Nanobody substitutions against a sponge glutathione S-transferase

The target was glutathione S-transferase 1-like from the sponge Dysidea avara, possibly a single domain of the full protein. The binder was a 117-residue nanobody (VHH), numbered here sequentially along its chain.

Target sequence: MASYRLYYYDVRGRAENIRLLFAQAGVKYEDIRFGKEEWTAKYKSEASFGRCPFLVVDGTTKISGSANIIRYLGEKFGMAGKDEIGNALLGGTSDYLDDLIAHLTTLFFASDEEKVKLAAEFKEKTVPQMFPVLQKHVKDGHFIGSNGKLSWLDIHAFNLINDISKRFCVNLADYPELKKLVDEVGSLPNIKKWIETRPKTDA

Starting nanobody: QVQLVESGGGLVQAGGSLRLSCAASGISLSNAIVAWYRQDPGKQRALVARILRSNTTYYDDSVKGRFTISRDNAKNTVHLQMNSLKPEDTAVYYCNAADEDQMEQYWGQGTQVTVSS

Predicted complex (target, then binder):
Amino acid sequence: MASYRLYYYDVRGRAENIRLLFAQAGVKYEDIRFGKEEWTAKYKSEASFGRCPFLVVDGTTKISGSANIIRYLGEKFGMAGKDEIGNALLGGTSDYLDDLIAHLTTLFFASDEEKVKLAAEFKEKTVPQMFPVLQKHVKDGHFIGSNGKLSWLDIHAFNLINDISKRFCVNLADYPELKKLVDEVGSLPNIKKWIETRPKTDA
Amino acid sequence: QVQLVESGGGLVQAGGSLRLSCAASGISLSNAIVAWYRQDPGKQRALVARILRSNTTYYDDSVKGRFTISRDNAKNTVHLQMNSLKPEDTAVYYCNAADEDQMEQYWGQGTQVTVSS
């Protein structure tokens, strides 16, 4: 039986998609959460590239990168593309999401006044530009590539889109295929239970 | 120790060009979101241009078509090419880099750009 330790800051951030995948799979893992001082003093040197999140498998193998980790686990736990081409389609759509995530990163670091301007721009320009493109890759509540089954990308995108909808008051009714995905993933018993019981953090 | 050093500022006539450079040490700019900000006396810093890790770029409306941000990963530098300069472009320009993995952002000391009429 494989062992898993996930290392990240004590926030949802770029590790929450992975935590949601573990919850959905019903797989036990150690959720190692640290502060900035602990990262600098201890865990940065343990990471392969000085980057987090990272996942340690069986005490020896270190896997870095939020999207890379959730993809690996999705494939391991049967929540991936139907075949090699299906996995490539999921990966390409995940790469498109990286720019959306980068916008959230800029907001995280912005001053309070800059955040007001950037948040308005995100809601009024970025979301209407990117969500229609993303939506074209969703069919019947799942990203294309998974043969109509739940995939790691569905969970990854759920985490991102659900947070965006709530934080920026984006009406998902304007994006019905994305709404269907978000509603269906959010209704999964294991996902719902994790969201209700997880540590409460500001980000 | 992370350090960002701006260069390339100075005095230029309206209609002229300048190229600002931001050189980094202690951080790989290829892993960062990098931006140029300007600060007018008595005002907050304002975004001028940003380049994401994907090399997607964003510009304030006042500089679109005149300024270009670019990244040179081999030299670990980011540049702001400033063309068709106007007196209104006079400000101190700052380089900013944000690294989500370290939960840090860094600022340079700034470089003065002065555009005379």

The site had two main regions. One combined the target's Tyr9 and Trp39 with the basic residues Arg14, Lys36, Lys44 and Arg51, and faced the nanobody's CDR3 loop. The other was a largely helical surface from Asp99 to Lys117, met by all three CDRs and parts of the framework.

Structures and outcomes alike were computed, with each change judged from a predicted complex and none measured. Every candidate was built on the working design, the best sequence up to that point, and compared with it.

1. For the N31D and L52Y candidate, expected binding was far weaker than the starting design's. Binder Asn31 in CDR1 had rested against target Arg51, and Leu52 in CDR2 against target Ala102. The candidate could not be placed reliably on the target, so no new contacts explained the loss or showed which substitution caused it. Both were dropped.

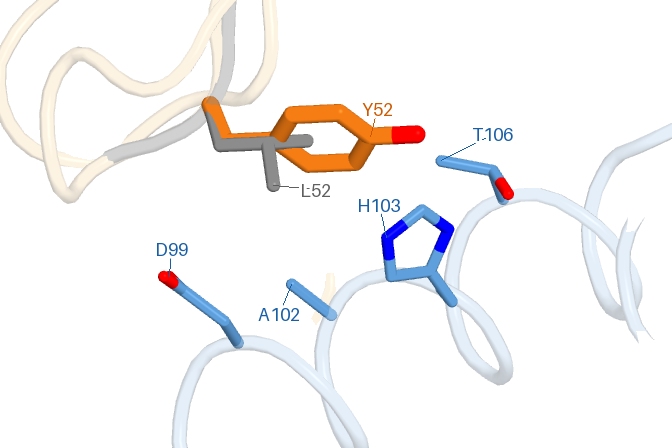
L52Y near target Asp99, Ala102, His103 and Thr106, with the variant laid onto the earlier pose (old side chain gray, new one orange, target residues blue). Dashes in these pictures mark polar contacts in a single prediction; only those that persist from model to model count as bonds in the text.

2. With N31Y and D101S, predicted binding went up. Binder Tyr31 lay against target Arg51, as asparagine had. In CDR3, Ser101 gave up the aspartate's salt bridges to target Arg14 and Arg51, kept its backbone hydrogen bond to Tyr9 and added a bond to the backbone of Cys52. The binder's own Asp99 now paired with Arg51, perhaps making up for the lost charge, and binder Arg53 no longer lay close to that like-charged residue. Neither substitution could be credited alone, and both entered the working design.

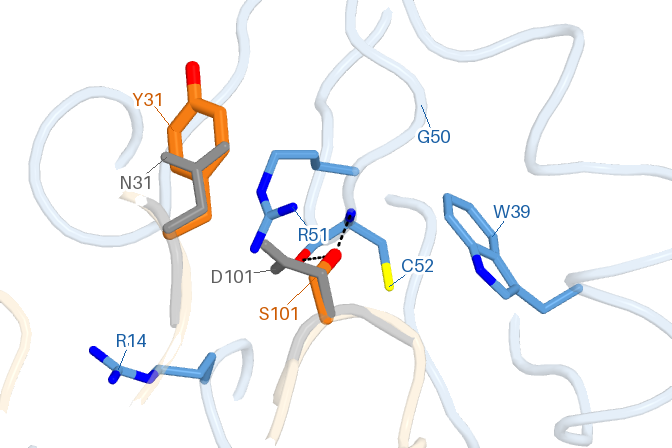
D101S and N31Y with target Arg14, Trp39, Gly50, Arg51 and Cys52.

3. Carrying S54R, the modelled complex appeared about as stable as the working design. Binder Ser54 in CDR2 had hydrogen-bonded to target Asp99. Arginine formed salt bridges with both Asp95 and Asp99 of the target, but binder Thr56 lost its own bond to Asp99. That loss, and the cost of ordering a long side chain, may have cancelled the gain. Serine stayed.

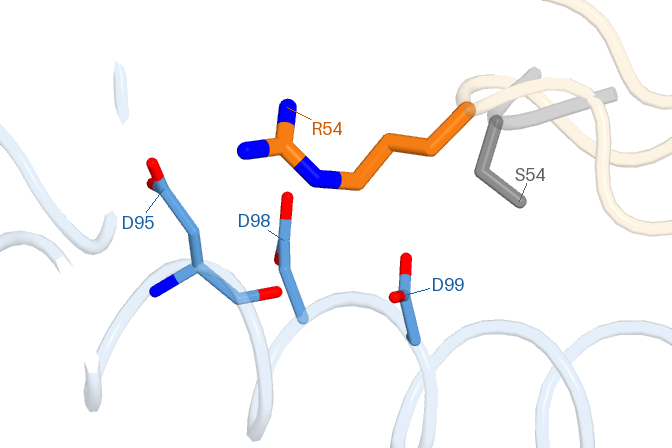
S54R with target Asp95, Asp98 and Asp99.

4. There was reason to expect that Y58N left binding about unchanged. Binder Tyr58 in CDR2 had leaned on and hydrogen-bonded to target His103, whereas asparagine only grazed target Glu121. Binder Leu52 picked up contact with His103, while binder Lys64 came near the like-charged target Lys125. The tyrosine seemed dispensable, possibly because a neighbor could cover His103, but the substitution was not kept.

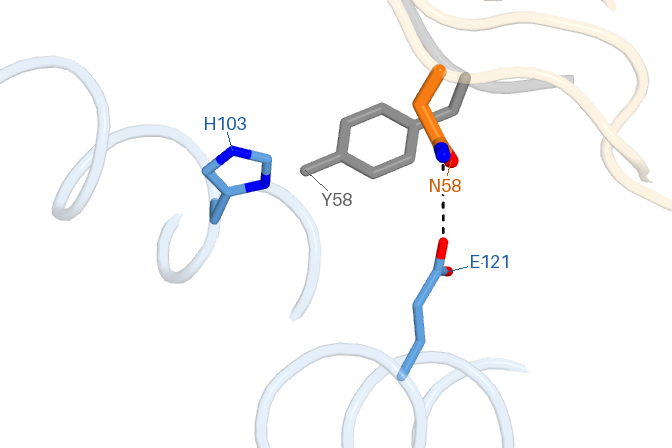
Y58N with target His103 and Glu121.

5. For E100L, predicted binding was far weaker than the working design's. Binder Glu100 in CDR3 had formed a salt bridge with target Arg14 and a hydrogen bond with Thr105, neither of which a leucine side chain can make. No dependable pose emerged, so the value of those bonds could only be inferred. Glutamate stayed.

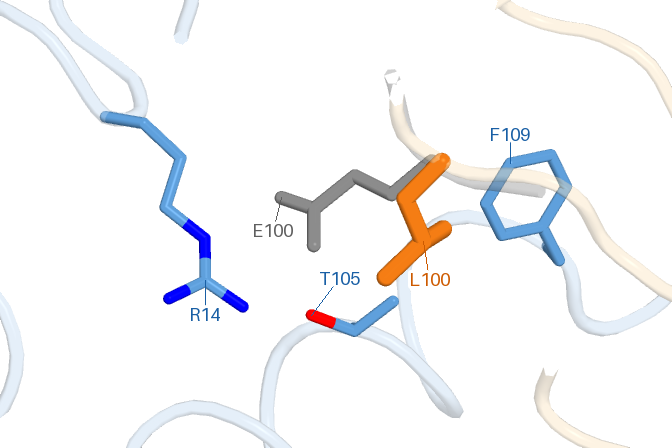
E100L, laid onto the earlier pose, with target Arg14, Thr105 and Phe109.

6. With A98Y and E100D, computed binding went down. In CDR3, Tyr98 kept the alanine's contact with target Phe109 and also reached Thr105, while Asp100 preserved the glutamate's bonds to target Arg14 and Thr105. The contacts therefore did not explain the decline. The large ring or the shorter acid may have fitted less comfortably, and neither was retained.

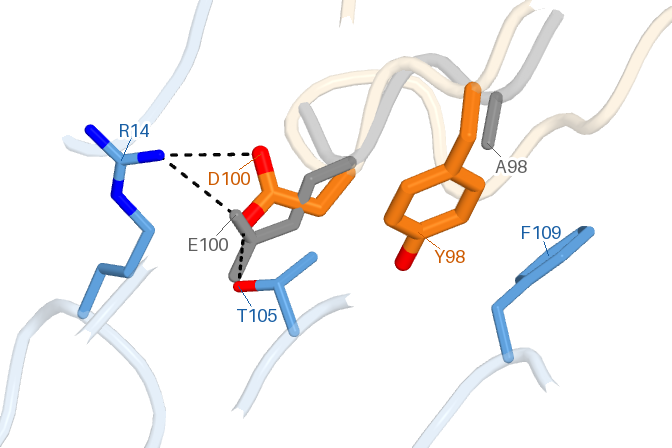
E100D and A98Y with target Arg14, Thr105 and Phe109.

7. Carrying E104V, the predicted complex appeared far less stable. Binder Glu104 in CDR3 had lain along target Lys36 and formed a salt bridge with it. Valine, short and uncharged, merely brushed Lys36 and Phe109. This single change suggested that the acid's reach and charge mattered here, and it was discarded.

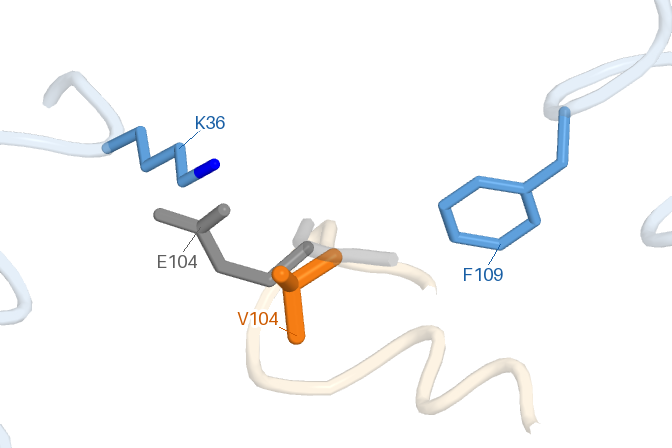
E104V with target Lys36 and Phe109.

8. There was reason to expect that S101N weakened binding. Asparagine kept the serine's hydrogen bonds to target Tyr9 and the Cys52 backbone, still met Arg51, and added contact with Cys52. No lost interaction accounted for the result, though the space beside this target loop may have suited a smaller side chain. Serine stayed.

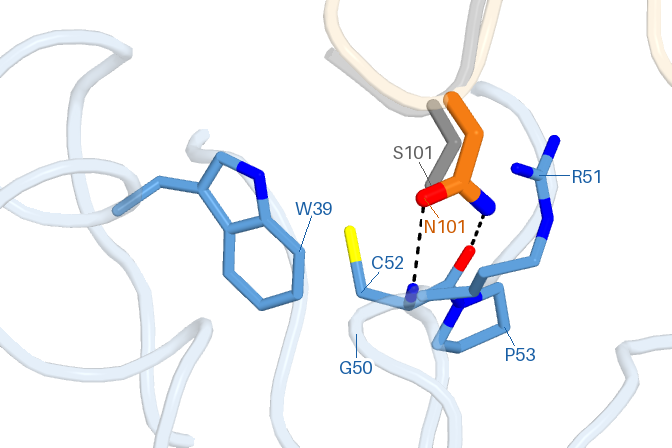
S101N with target Trp39, Gly50, Arg51, Cys52 and Pro53.

9. For A98I, expected binding was stronger than the working design's. Binder position 98 touched the same target residue, Phe109, before and after. Isoleucine offers more nonpolar surface than alanine and plausibly covered the aromatic ring more fully. Made alone, the substitution could take the credit, and it joined the working design.

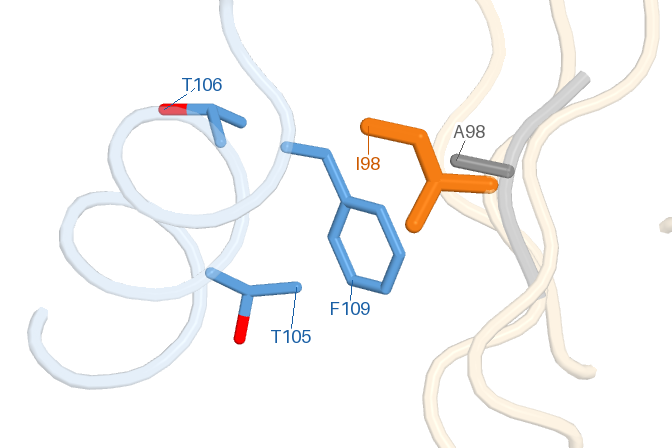
A98I with target Thr105, Thr106 and Phe109.

10. With L52F, N55G, Y58V and Q102D, predicted binding went up. Binder Phe52 spanned target Asp99, Ala102 and His103, adding the histidine to leucine's contacts just as Val58 largely let go of it. Position 55 had no lasting target contact in either form. In CDR3, Asp102 kept the glutamine's hydrogen bond to target Trp39, lost one to the Gly50 backbone, and replaced the hydrogen bond to Lys44 with a salt bridge. Binder Ser101 also gained a backbone bond to Trp39. Broader packing and charge pairing may both have helped, and all four substitutions were carried forward together.

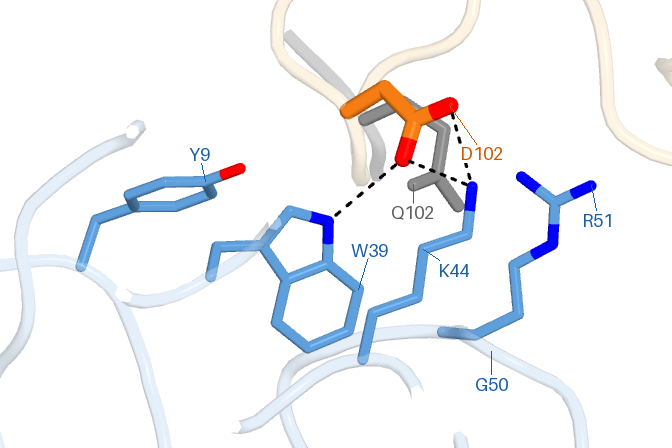
Q102D with target Tyr9, Trp39, Lys44, Gly50 and Arg51.

11. Carrying F52W and I98L, the modelled complex appeared far less stable. Binder Trp52 bonded to the backbone of target Ala102 and reached Thr106 but left Asp99. Binder Thr56 also lost its hold on target Asp99, and Ile33 lost Ala102. Leu98 kept Phe109 and added Thr105. The bulkier ring may have displaced its neighbors, although the leucine could have contributed too. Both were dropped.

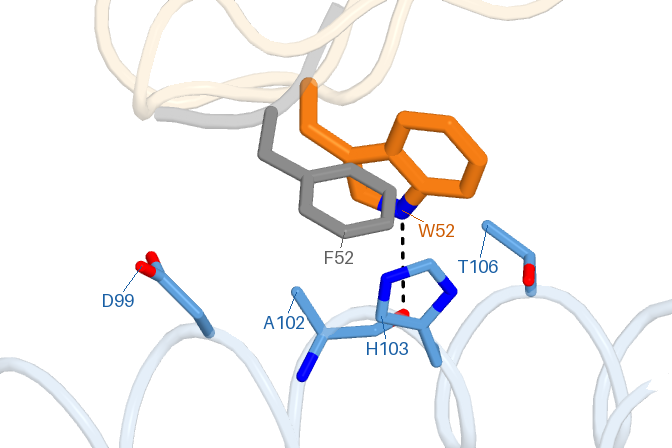
F52W with target Asp99, Ala102, His103 and Thr106.

12. There was reason to expect that D99W and E100Y weakened binding. The two CDR3 acids had formed salt bridges with target Arg51 and Arg14, respectively. The aromatic replacements still lay against those arginines and found new hydrogen bonds, Trp99 to the target's Gly50 backbone and Tyr100 to target Tyr8. Both salt bridges were gone, however, as was one between binder Asp60 and target Lys117. The added surface apparently did not repay the lost charge pairs, so the acids stayed.

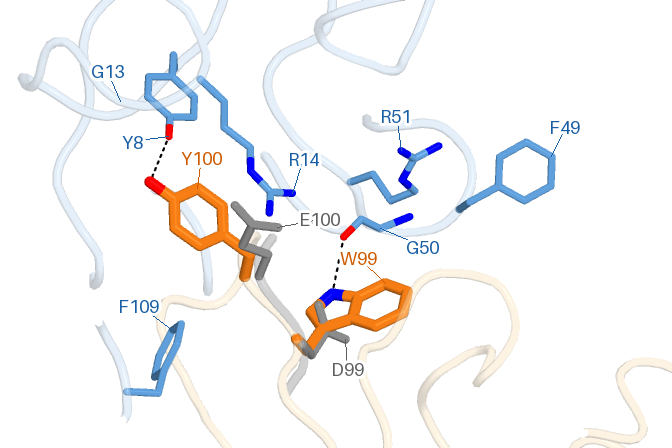
E100Y and D99W with target Tyr8, Gly13, Arg14, Phe49, Gly50, Arg51 and Phe109.

13. For S28W, E100L, M103L and E104F, expected binding was weaker than the working design's. Position 28 in CDR1 made no steady contact before or after. Leu100 held target Arg14 only through its backbone, and Phe104 lay against target Lys36 and Trp39 without a salt bridge. Leu103 exchanged the methionine's contacts with target Tyr9 and Phe108 for Arg14 and Phe109. Removing two acids probably hurt, though this candidate, unlike E100L alone in an earlier background, still had a defined pose. None of the four was kept.

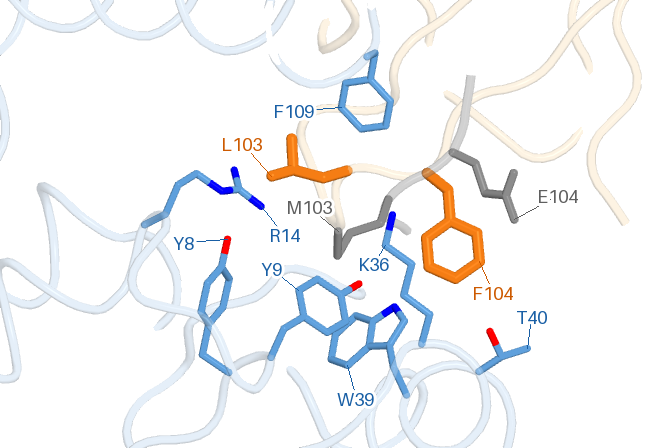
M103L and E104F with target Tyr8, Tyr9, Arg14, Lys36, Trp39, Thr40 and Phe109.

14. With S101E, computed binding fell sharply. Glutamate gained a salt bridge to target Arg14, but the position lost its hydrogen bonds to Tyr9, Trp39 and Cys52. Binder Tyr31 also parted from target Arg51, and Phe52 and Thr56 lost packing against target Asp99. As with asparagine, the side chain may have been too large, despite a charge that suited the region. Serine remained.

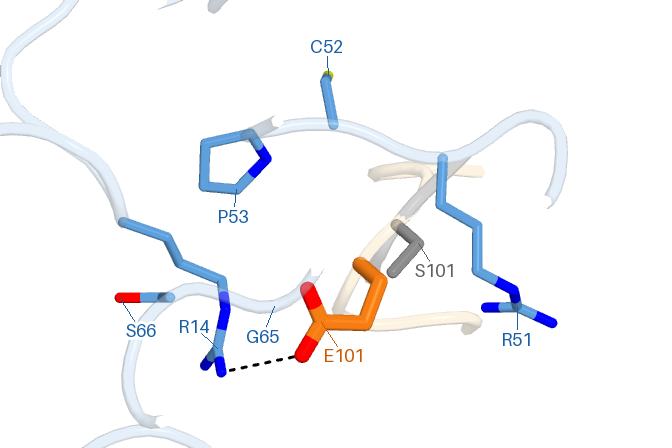
S101E, with the old binder laid onto the new pose, near target Arg14, Arg51, Cys52, Pro53, Gly65 and Ser66.

15. Carrying F52M, the predicted complex appeared less stable. Methionine still met target Ala102 and His103, but neither it nor binder Thr56 rested against target Asp99 any longer. A flat, rigid phenyl ring probably covered this stretch of helix better than a flexible chain, and Phe52 stayed.

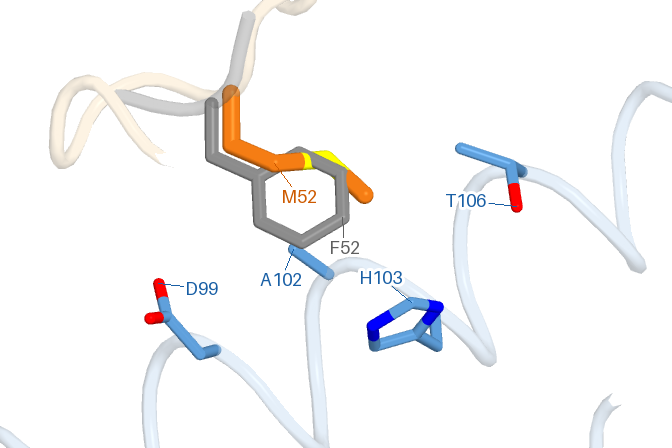
F52M with target Asp99, Ala102, His103 and Thr106.

16. There was reason to expect that S28Q, I98L, D99Y and E100W made binding much weaker. Gln28, like serine, had no steady partner, and Leu98 touched target Thr106 as well as Phe109. Binder Tyr99 only skimmed target Phe49, Gly50 and Arg51. Trp100 spread across target Arg14, Thr105, Phe108 and Phe109 and bonded to Tyr8. The salt bridges to Arg14, Arg51 and Lys117 again disappeared, a likely cause, though no single substitution could be blamed. All four were discarded.

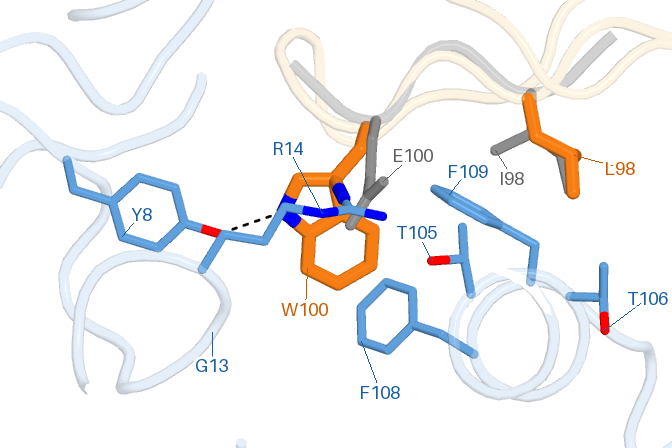
E100W and I98L with target Tyr8, Gly13, Arg14, Thr105, Thr106, Phe108 and Phe109.

The best design overall was candidate 10, carrying N31Y, L52F, N55G, Y58V, A98I, D101S and Q102D. Its interface was modelled with confidence, and it was predicted to bind far more strongly than the starting nanobody.

Final nanobody: QVQLVESGGGLVQAGGSLRLSCAASGISLSYAIVAWYRQDPGKQRALVARIFRSGTTVYDDSVKGRFTISRDNAKNTVHLQMNSLKPEDTAVYYCNAIDESDMEQYWGQGTQVTVSS

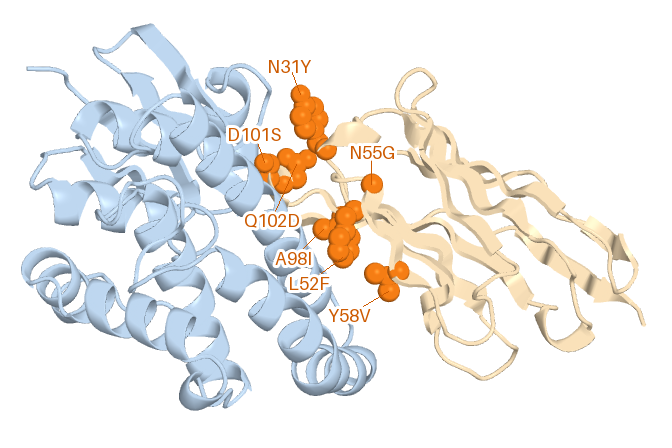
The final complex, with the target pale blue, the binder pale orange and side chains that differ from the start as orange spheres.

Against this target, the predictions favored an acidic CDR3 matched to the basic region. Binder Glu100 facing target Arg14 and Glu104 facing Lys36 had the clearest support, while binder Asp99 and Asp102 added pairings with Arg51 and Lys44. Among these acids, position 101 did best as a small serine, bonded to the target's Tyr9, Trp39 and Cys52. The helical surface favored well-fitted nonpolar side chains, with binder Ile98 against target Phe109 and Phe52 across Ala102 and His103. Binder Ser54 and Thr56 supplied hydrogen bonds to target Asp99, and positions 54 and 58 tolerated change.

The predictions argued against trading the CDR3 acids for aliphatic or aromatic residues, enlarging position 101, or putting methionine at 52. Tyrosine or tryptophan at 52 and tyrosine or leucine at 98 also fared poorly, though only alongside other substitutions. A new salt bridge or a wider contact did not by itself improve predicted binding, particularly when neighboring residues lost their hold.